# Side-chain changes in a nanobody directed at TusB

The target is TusB, a subunit of a sulfurtransferase complex, from an unclassified Vibrio. The site spans strand residues and neighbouring loops and helices, combining nonpolar side chains with exposed backbone and charged groups.

Target sequence: MLHIVKHYRSLSDAIATALEGDELLLVEDAVYAALNEHKANIELAATSKPVYCLIADVNARGLTLDPSNLMVDFSGFVALTEKHSSSITWE

The binder is a nanobody of 119 residues, whose binding loops are called CDR1, CDR2 and CDR3.

Starting sequence: QVQLVESGGGLVQAGGSLRLSCTASGRTSSILAMAWFRQAPGKEREFLATVLWSGIVLYYMDSVKGRFTISRDKGKNTVYLQMDSLKPEDTAVYYCTAVVRGPRKKTYWGQGTQVTVSS

Backbone model:
Amino acid sequence: MLHIVKHYRSLSDAIATALEGDELLLVEDAVYAALNEHKANIELAATSKPVYCLIADVNARGLTLDPSNLMVDFSGFVALTEKHSSSITWE
Amino acid sequence: QVQLVESGGGLVQAGGSLRLSCTASGRTSSILAMAWFRQAPGKEREFLATVLWSGIVLYYMDSVKGRFTISRDKGKNTVYLQMDSLKPEDTAVYYCTAVVRGPRKKTYWGQGTQVTVSS
């Protein structure tokens, strides 16, 4: 399952719900959690589940992320949704 | 830990092509994704392209879309960057990176390989 997280306030719940083989995609304001200084970054650093960031939302907010963050463009987003049989959105 | 070795850099005329290779060794089963970066003298490092270890391409930098292709050889622990229609502004040191699975996802870097595009 792909967990699409739209805001960092939902990140801990999405991580807690995710099962083995699930992946997370940060979009919209959730991308702020990828900043090392952000309060929600602790959750990202602790999880072993793959986490991706939509580059369009990173760029729209003027963010510069550490290279360990996996960026996806829109083609990459489509590929991730095709990889999984289902997705759930967290607001 | 993961070690990365790049090869395939060199001097090429504008409009030409090069294929860069990056071979991973060590704990390669922990690799989630591999990527290419470049850095020209006096400039900030640029993030060029990313491929998942499964072979799914995640990202290309806009200025290289249609000219550069990232790919993975499933039979070898190797990722390629095929660079076509090269321009003098592509002159840089090119670095391969690997992001591994797990908490505090670690990023490993190769030594870099020089690409020089002459006009």

Residues are numbered sequentially along each chain, not by an antibody convention. All structures and binding changes here are computed, not measured. Each variant carries one binder mutation and is compared with the parent sequence, the best design up to that point.

## 1. Tyr59Ile

Tyr59Ile, in CDR2, is predicted to enhance affinity. Tyrosine packs only against target Ile55, whereas isoleucine also reaches target Met71, Val72 and Asp73, suggesting that a compact, branched side chain fits better. Binder Met61 gains contact with target Ile55, and binder Pro103 with target Ala46, while binder Lys65 loses its salt bridge to target Asp73. This variant becomes the parent sequence.

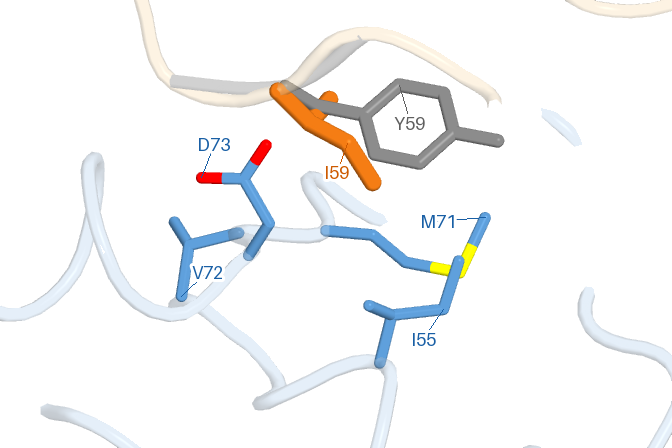
Tyr59Ile with target Ile55, Met71, Val72 and Asp73; in the close-ups, the old side chain is gray, the new one orange and target residues blue. The close-ups each come from a single predicted structure, whose polar contacts are dashed; the text follows the consensus of the predictions, so the two can differ.

## 2. Leu52Val

Against the parent sequence, Leu52Val loses heavily on predicted affinity. The binder's Leu52, in CDR2, packs against the target's Tyr52. With valine, no reliable binding arrangement emerges; the shorter side chain may be unable to supply the same fit. Leucine stays.

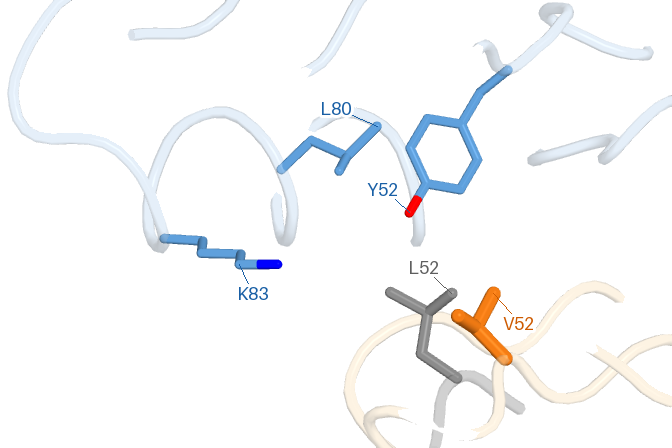
Leu52Val with target Tyr52, Leu80 and Lys83.

## 3. Leu58Glu

With Leu58Glu, the complex is expected to form far less readily. This CDR2 leucine lies against target Tyr52, Val72 and Leu80, and its backbone hydrogen-bonds to that of target Asp73. The variant cannot be placed with confidence, plausibly because a carboxylate is costly to bury among these nonpolar surfaces. The parent sequence is unchanged.

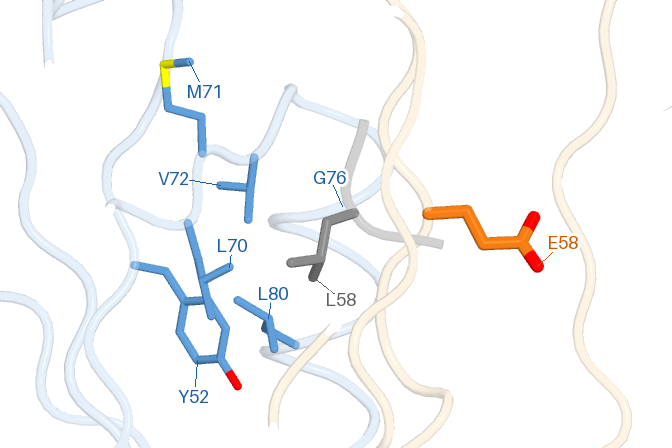
Leu58Glu, laid onto the parent's pose, with target Tyr52, Leu70, Met71, Val72, Gly76 and Leu80.

## 4. Leu52Ile

In the Leu52Ile variant, modelled binding is far weaker. Leucine's contact with target Tyr52 gives way to an uncertain complex. Isoleucine has the same volume but, like valine, branches next to the backbone, so shape appears to matter as well as size. The mutation is discarded.

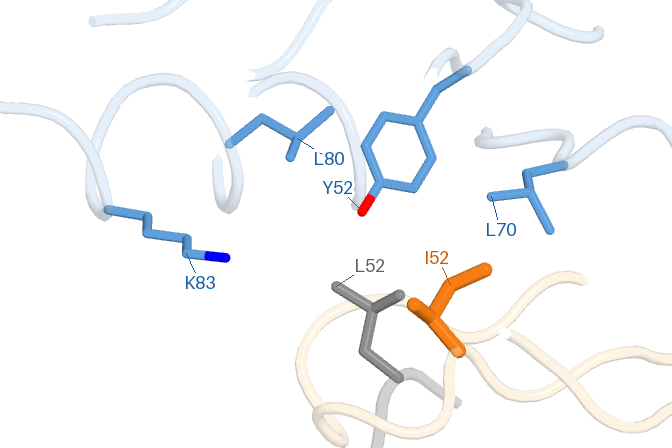
Leu52Ile with target Tyr52, Leu70, Leu80 and Lys83.

## 5. Val57Gln

When Val57Gln is introduced into CDR2, the predicted complex is much weaker. Valine only grazes target Gly76, yet glutamine leaves the binder without a dependable pose. So slight a contact does not explain the loss; valine may help shape the loop, and it is retained.

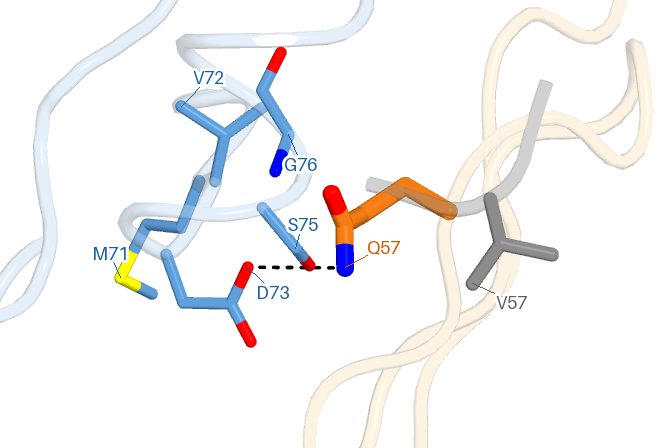
Val57Gln with target Met71, Val72, Asp73, Ser75 and Gly76.

## 6. Gly102Lys

Carrying Gly102Lys in CDR3, the nanobody is predicted to bind about as well as the parent sequence. Glycine skims target Thr47 and Ser48, while lysine packs on Ser48. Binder Arg101 gains packing there too, and hydrogen-bonds to the backbone of target Leu44 and Thr47. However, binder Pro103 and Arg104 lose their contacts with target Ala45, Ala46 and Ser48. These changes seem to cancel, and glycine stays.

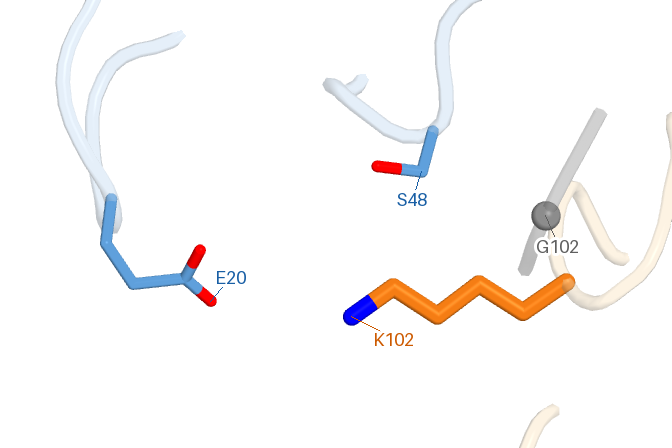
Gly102Lys with target Glu20 and Ser48.

## 7. Ala33Val

Ala33Val, in CDR1, is predicted to reduce affinity. Both side chains pack against target Leu70, so the added bulk finds no new partner. The contacts leave the loss unexplained, although crowding is possible. Alanine is kept.

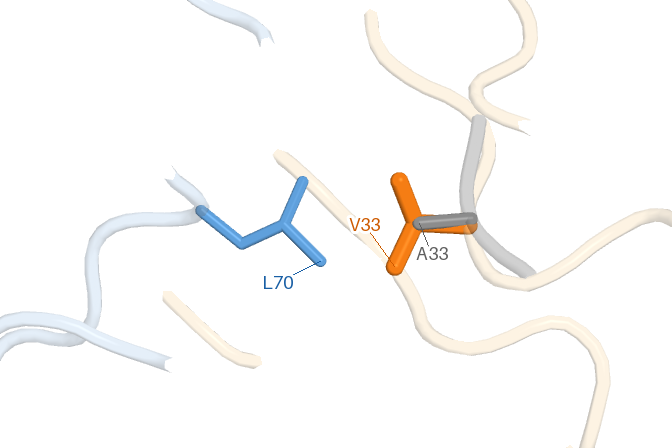
Ala33Val with target Leu70.

## 8. Leu32Trp

Against the parent sequence, Leu32Trp loses on computed affinity. This CDR1 leucine touches target Pro50 and Leu70. Tryptophan keeps these contacts, adds target Val51 and Tyr52, and hydrogen-bonds to the latter. Binder Leu58 gains target Leu70, while binder Pro103 leaves target Ala46. The broader contact does not account for the outcome; the large ring may disturb the surrounding fit. It is not adopted.

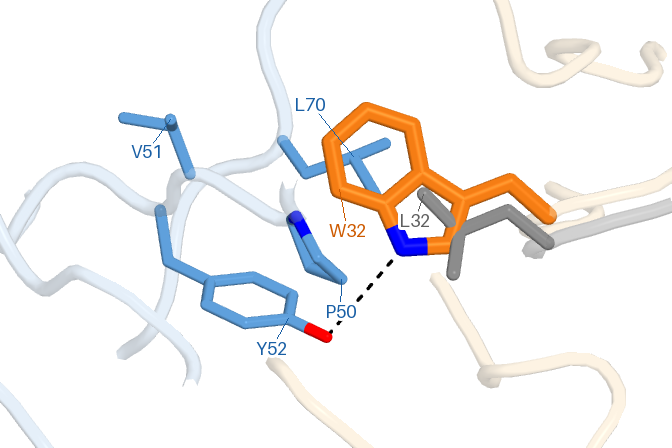
Leu32Trp with target Pro50, Val51, Tyr52 and Leu70.

## 9. Ile59Phe

With Ile59Phe, the complex is predicted to form much less readily. Phenylalanine retains target Ile55 and Met71 but gives up Val72 and Asp73, and binder Met61 loses its contact with target Ile55. Like the original tyrosine, this flat ring seems to fit less well than isoleucine, which stays.

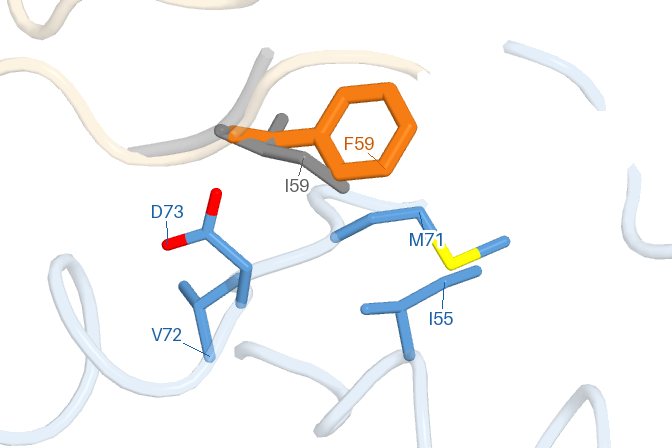
Ile59Phe with target Ile55, Met71, Val72 and Asp73.

## 10. Leu58Thr

In the Leu58Thr variant, predicted binding is far weaker. Threonine preserves the packing on target Val72 and the backbone bond to target Asp73, and adds a hydrogen bond to the backbone of target Met71. It no longer reaches target Tyr52 or Leu80. Binder Ala33, Ile56 and Pro103 also lose target Leu70, Lys83 and Ala46, respectively. The new polar bond apparently cannot replace the lost packing, and leucine remains.

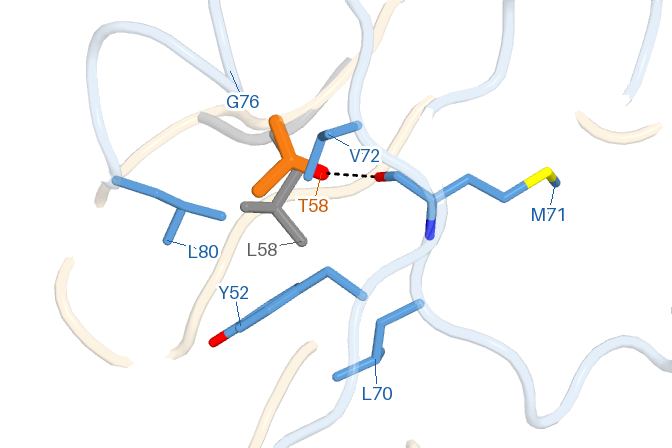
Leu58Thr with target Tyr52, Leu70, Met71, Val72, Gly76 and Leu80.

## 11. Ile59Leu

When Ile59Leu is introduced, the modelled complex is weaker. Both isomers touch target Ile55, Met71, Val72 and Asp73, so the contacts do not distinguish them. Isoleucine's branching may give a closer fit or a steadier backbone, and it is retained.

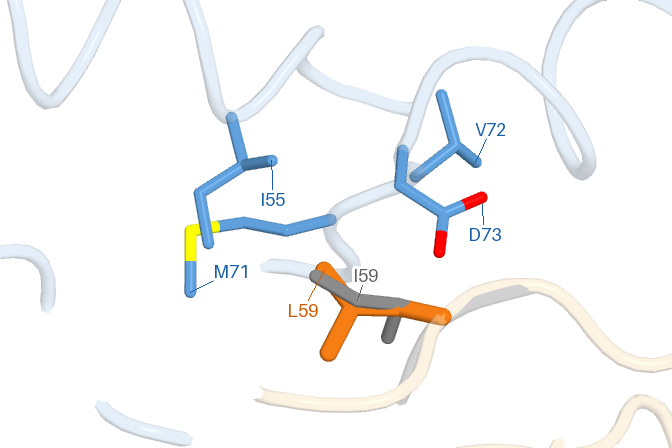
Ile59Leu with target Ile55, Met71, Val72 and Asp73.

## 12. Val99Leu

Carrying Val99Leu in CDR3, the nanobody is expected to bind much like the parent sequence. Leucine adds target Ser68 to valine's contact with target Leu70. Binder Leu58 gains Leu70 as binder Ala33 loses it, and binder Lys65 regains its salt bridge to target Asp73. Either aliphatic side chain seems acceptable, and valine stays.

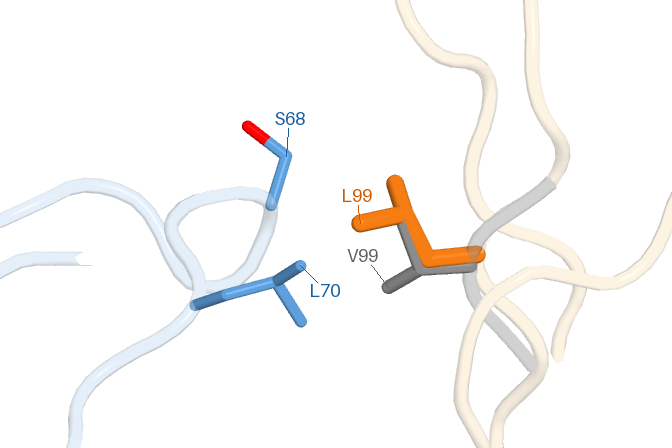
Val99Leu with target Ser68 and Leu70.

## 13. Leu52Met

Leu52Met is predicted to reduce affinity sharply. Methionine still packs on target Tyr52, but binder Ile56 loses target Lys83 and binder Pro103 loses target Ala46. Together with the valine and isoleucine variants, this suggests that leucine's particular shape positions the surrounding interface. Methionine is set aside.

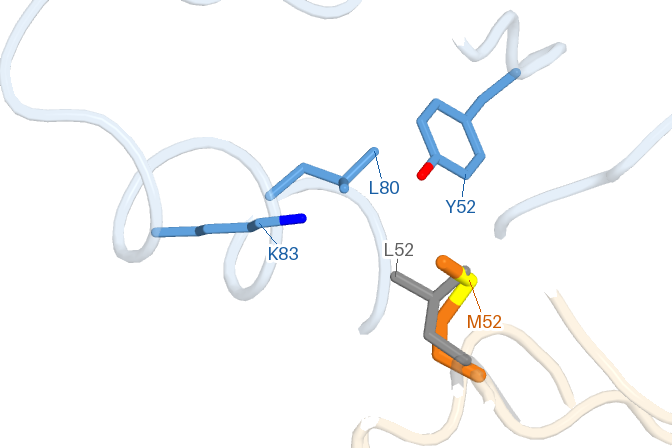
Leu52Met with target Tyr52, Leu80 and Lys83.

## 14. Leu32His

Against the parent sequence, Leu32His roughly ties on predicted affinity. Histidine keeps target Pro50 and exchanges packing on target Leu70 for a hydrogen bond to target Tyr52. The trade appears even, and this ring may be easier to accommodate than tryptophan's. The parent sequence keeps leucine.

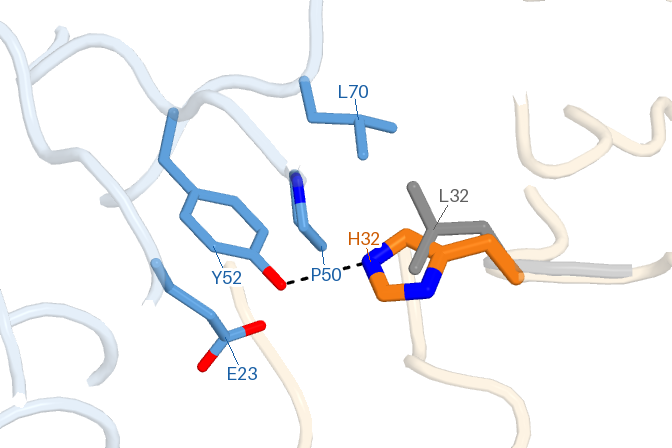
Leu32His with target Glu23, Pro50, Tyr52 and Leu70.

## 15. Thr107Asn

With Thr107Asn in CDR3, the complex is expected to form about as readily. Threonine just brushes target Ser68, whereas asparagine packs against it, as binder Val99 now does too. Either small polar residue seems to suit this loop contact. The mutation is not carried forward.

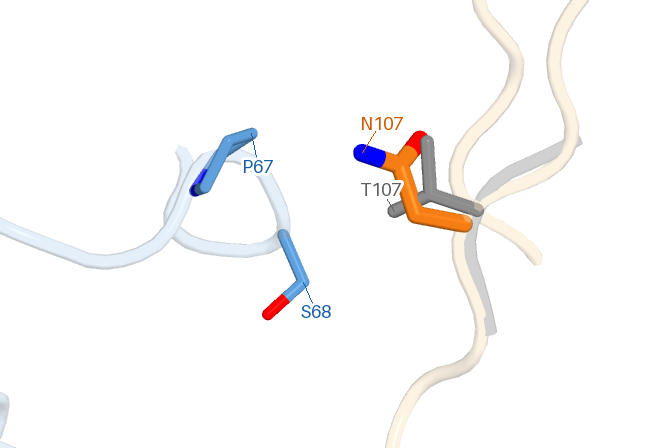
Thr107Asn with target Pro67 and Ser68.

## 16. Arg101Lys

In the Arg101Lys variant, computed binding is about as strong as in the parent sequence. This CDR3 arginine lies only lightly against target Pro50, and lysine makes no lasting target contact, so little appears to be lost. The salt bridge from binder Lys65 to target Asp73 returns without evident benefit. Arginine stays.

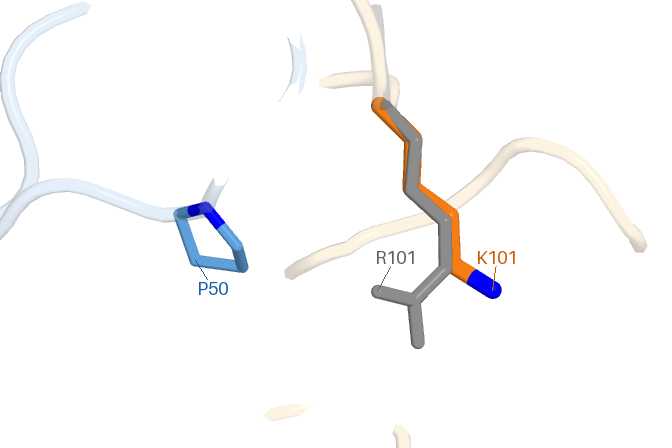
Arg101Lys with target Pro50.

## 17. Leu58Met

When Leu58Met is introduced, the predicted complex is far weaker. Leucine packs against target Tyr52, Val72 and Leu80, but methionine yields no trustworthy pose. Since glutamate and threonine also fare poorly, the position seems to need leucine's branched shape as well as its nonpolar character. Leucine is retained.

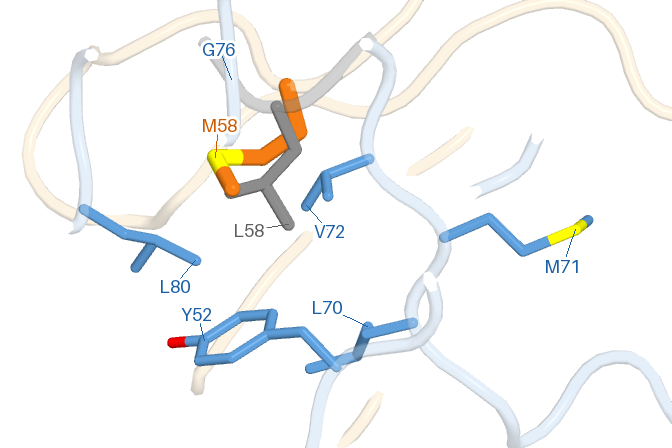
Leu58Met with target Tyr52, Leu70, Met71, Val72, Gly76 and Leu80.

## 18. Pro103Gln

Carrying Pro103Gln in CDR3, the nanobody is predicted to be a stronger binder. Proline packs on target Ala46 and Ser48, whereas glutamine has no persistent partner. The gains lie nearby: binder Arg104 gives up its backbone bond to target Ala45 and packs on target Leu44, binder Lys105 meets target Asn36, and binder Val99 meets target Ser68. Removing proline's backbone constraint probably lets the loop settle differently. This variant becomes the parent sequence.

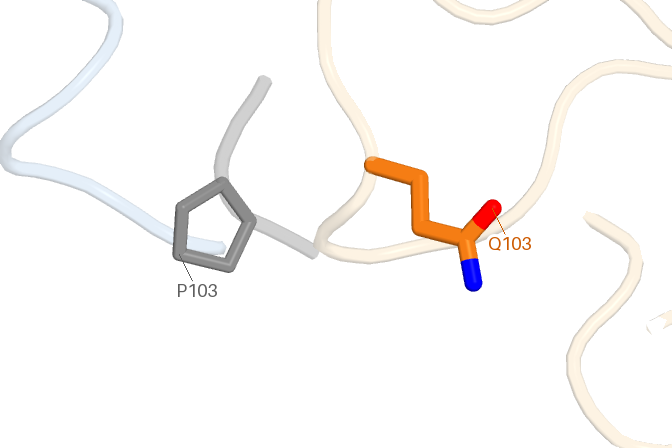
Pro103Gln, with the old binder laid onto the new pose and no target residue near enough to draw.

## The resulting design

The best design combines Tyr59Ile and Pro103Gln. Its interface is modelled with confidence, and its predicted binding is far better than that of the starting sequence.

Final sequence: QVQLVESGGGLVQAGGSLRLSCTASGRTSSILAMAWFRQAPGKEREFLATVLWSGIVLIYMDSVKGRFTISRDKGKNTVYLQMDSLKPEDTAVYYCTAVVRGQRKKTYWGQGTQVTVSS

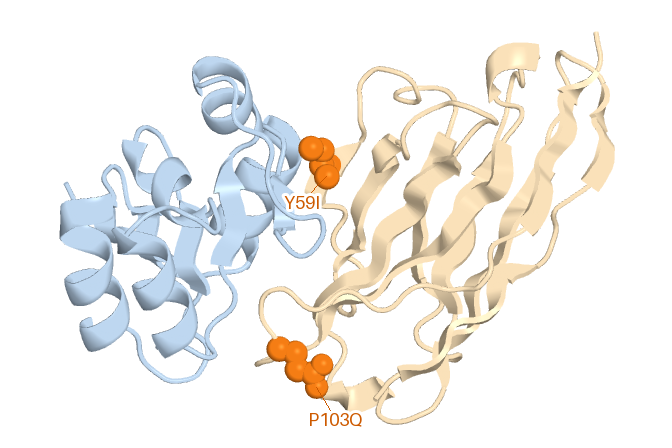
The final complex, with the target pale blue, the binder pale orange and the side chains that differ from the start as orange spheres.

## What TusB asks of a binder

The predictions favor a closely fitted, nonpolar CDR2. Binder Leu52 rests on target Tyr52, Leu58 on target Tyr52 and Val72, and Ile59 on target Ile55 and Met71 through Asp73. Binder residues 58 and 60 also hydrogen-bond to target Asp73. Even conservative replacements at 52, 58 and 59 lower predicted affinity, and glutamine is disfavored in place of Val57.

Around target Pro50 and Leu70, the models favor modest size: alanine at binder position 33, leucine or histidine at 32, and valine or leucine at 99. Binder framework residues Phe37 and Trp109 pack against target Pro67.

CDR3 appears more tolerant and does better with glutamine than proline at 103. In the final model, binder Arg104 hydrogen-bonds to the backbone of target Leu44, Thr47 and Lys49, and binder Lys105 to target Asn41, although neither residue is tested by mutation.

The predictions argue against aromatic rings at binder position 59, polar or charged residues at 58, and valine at 33 or tryptophan at 32. Additional contacts alone are a poor guide, since fit appears to matter more.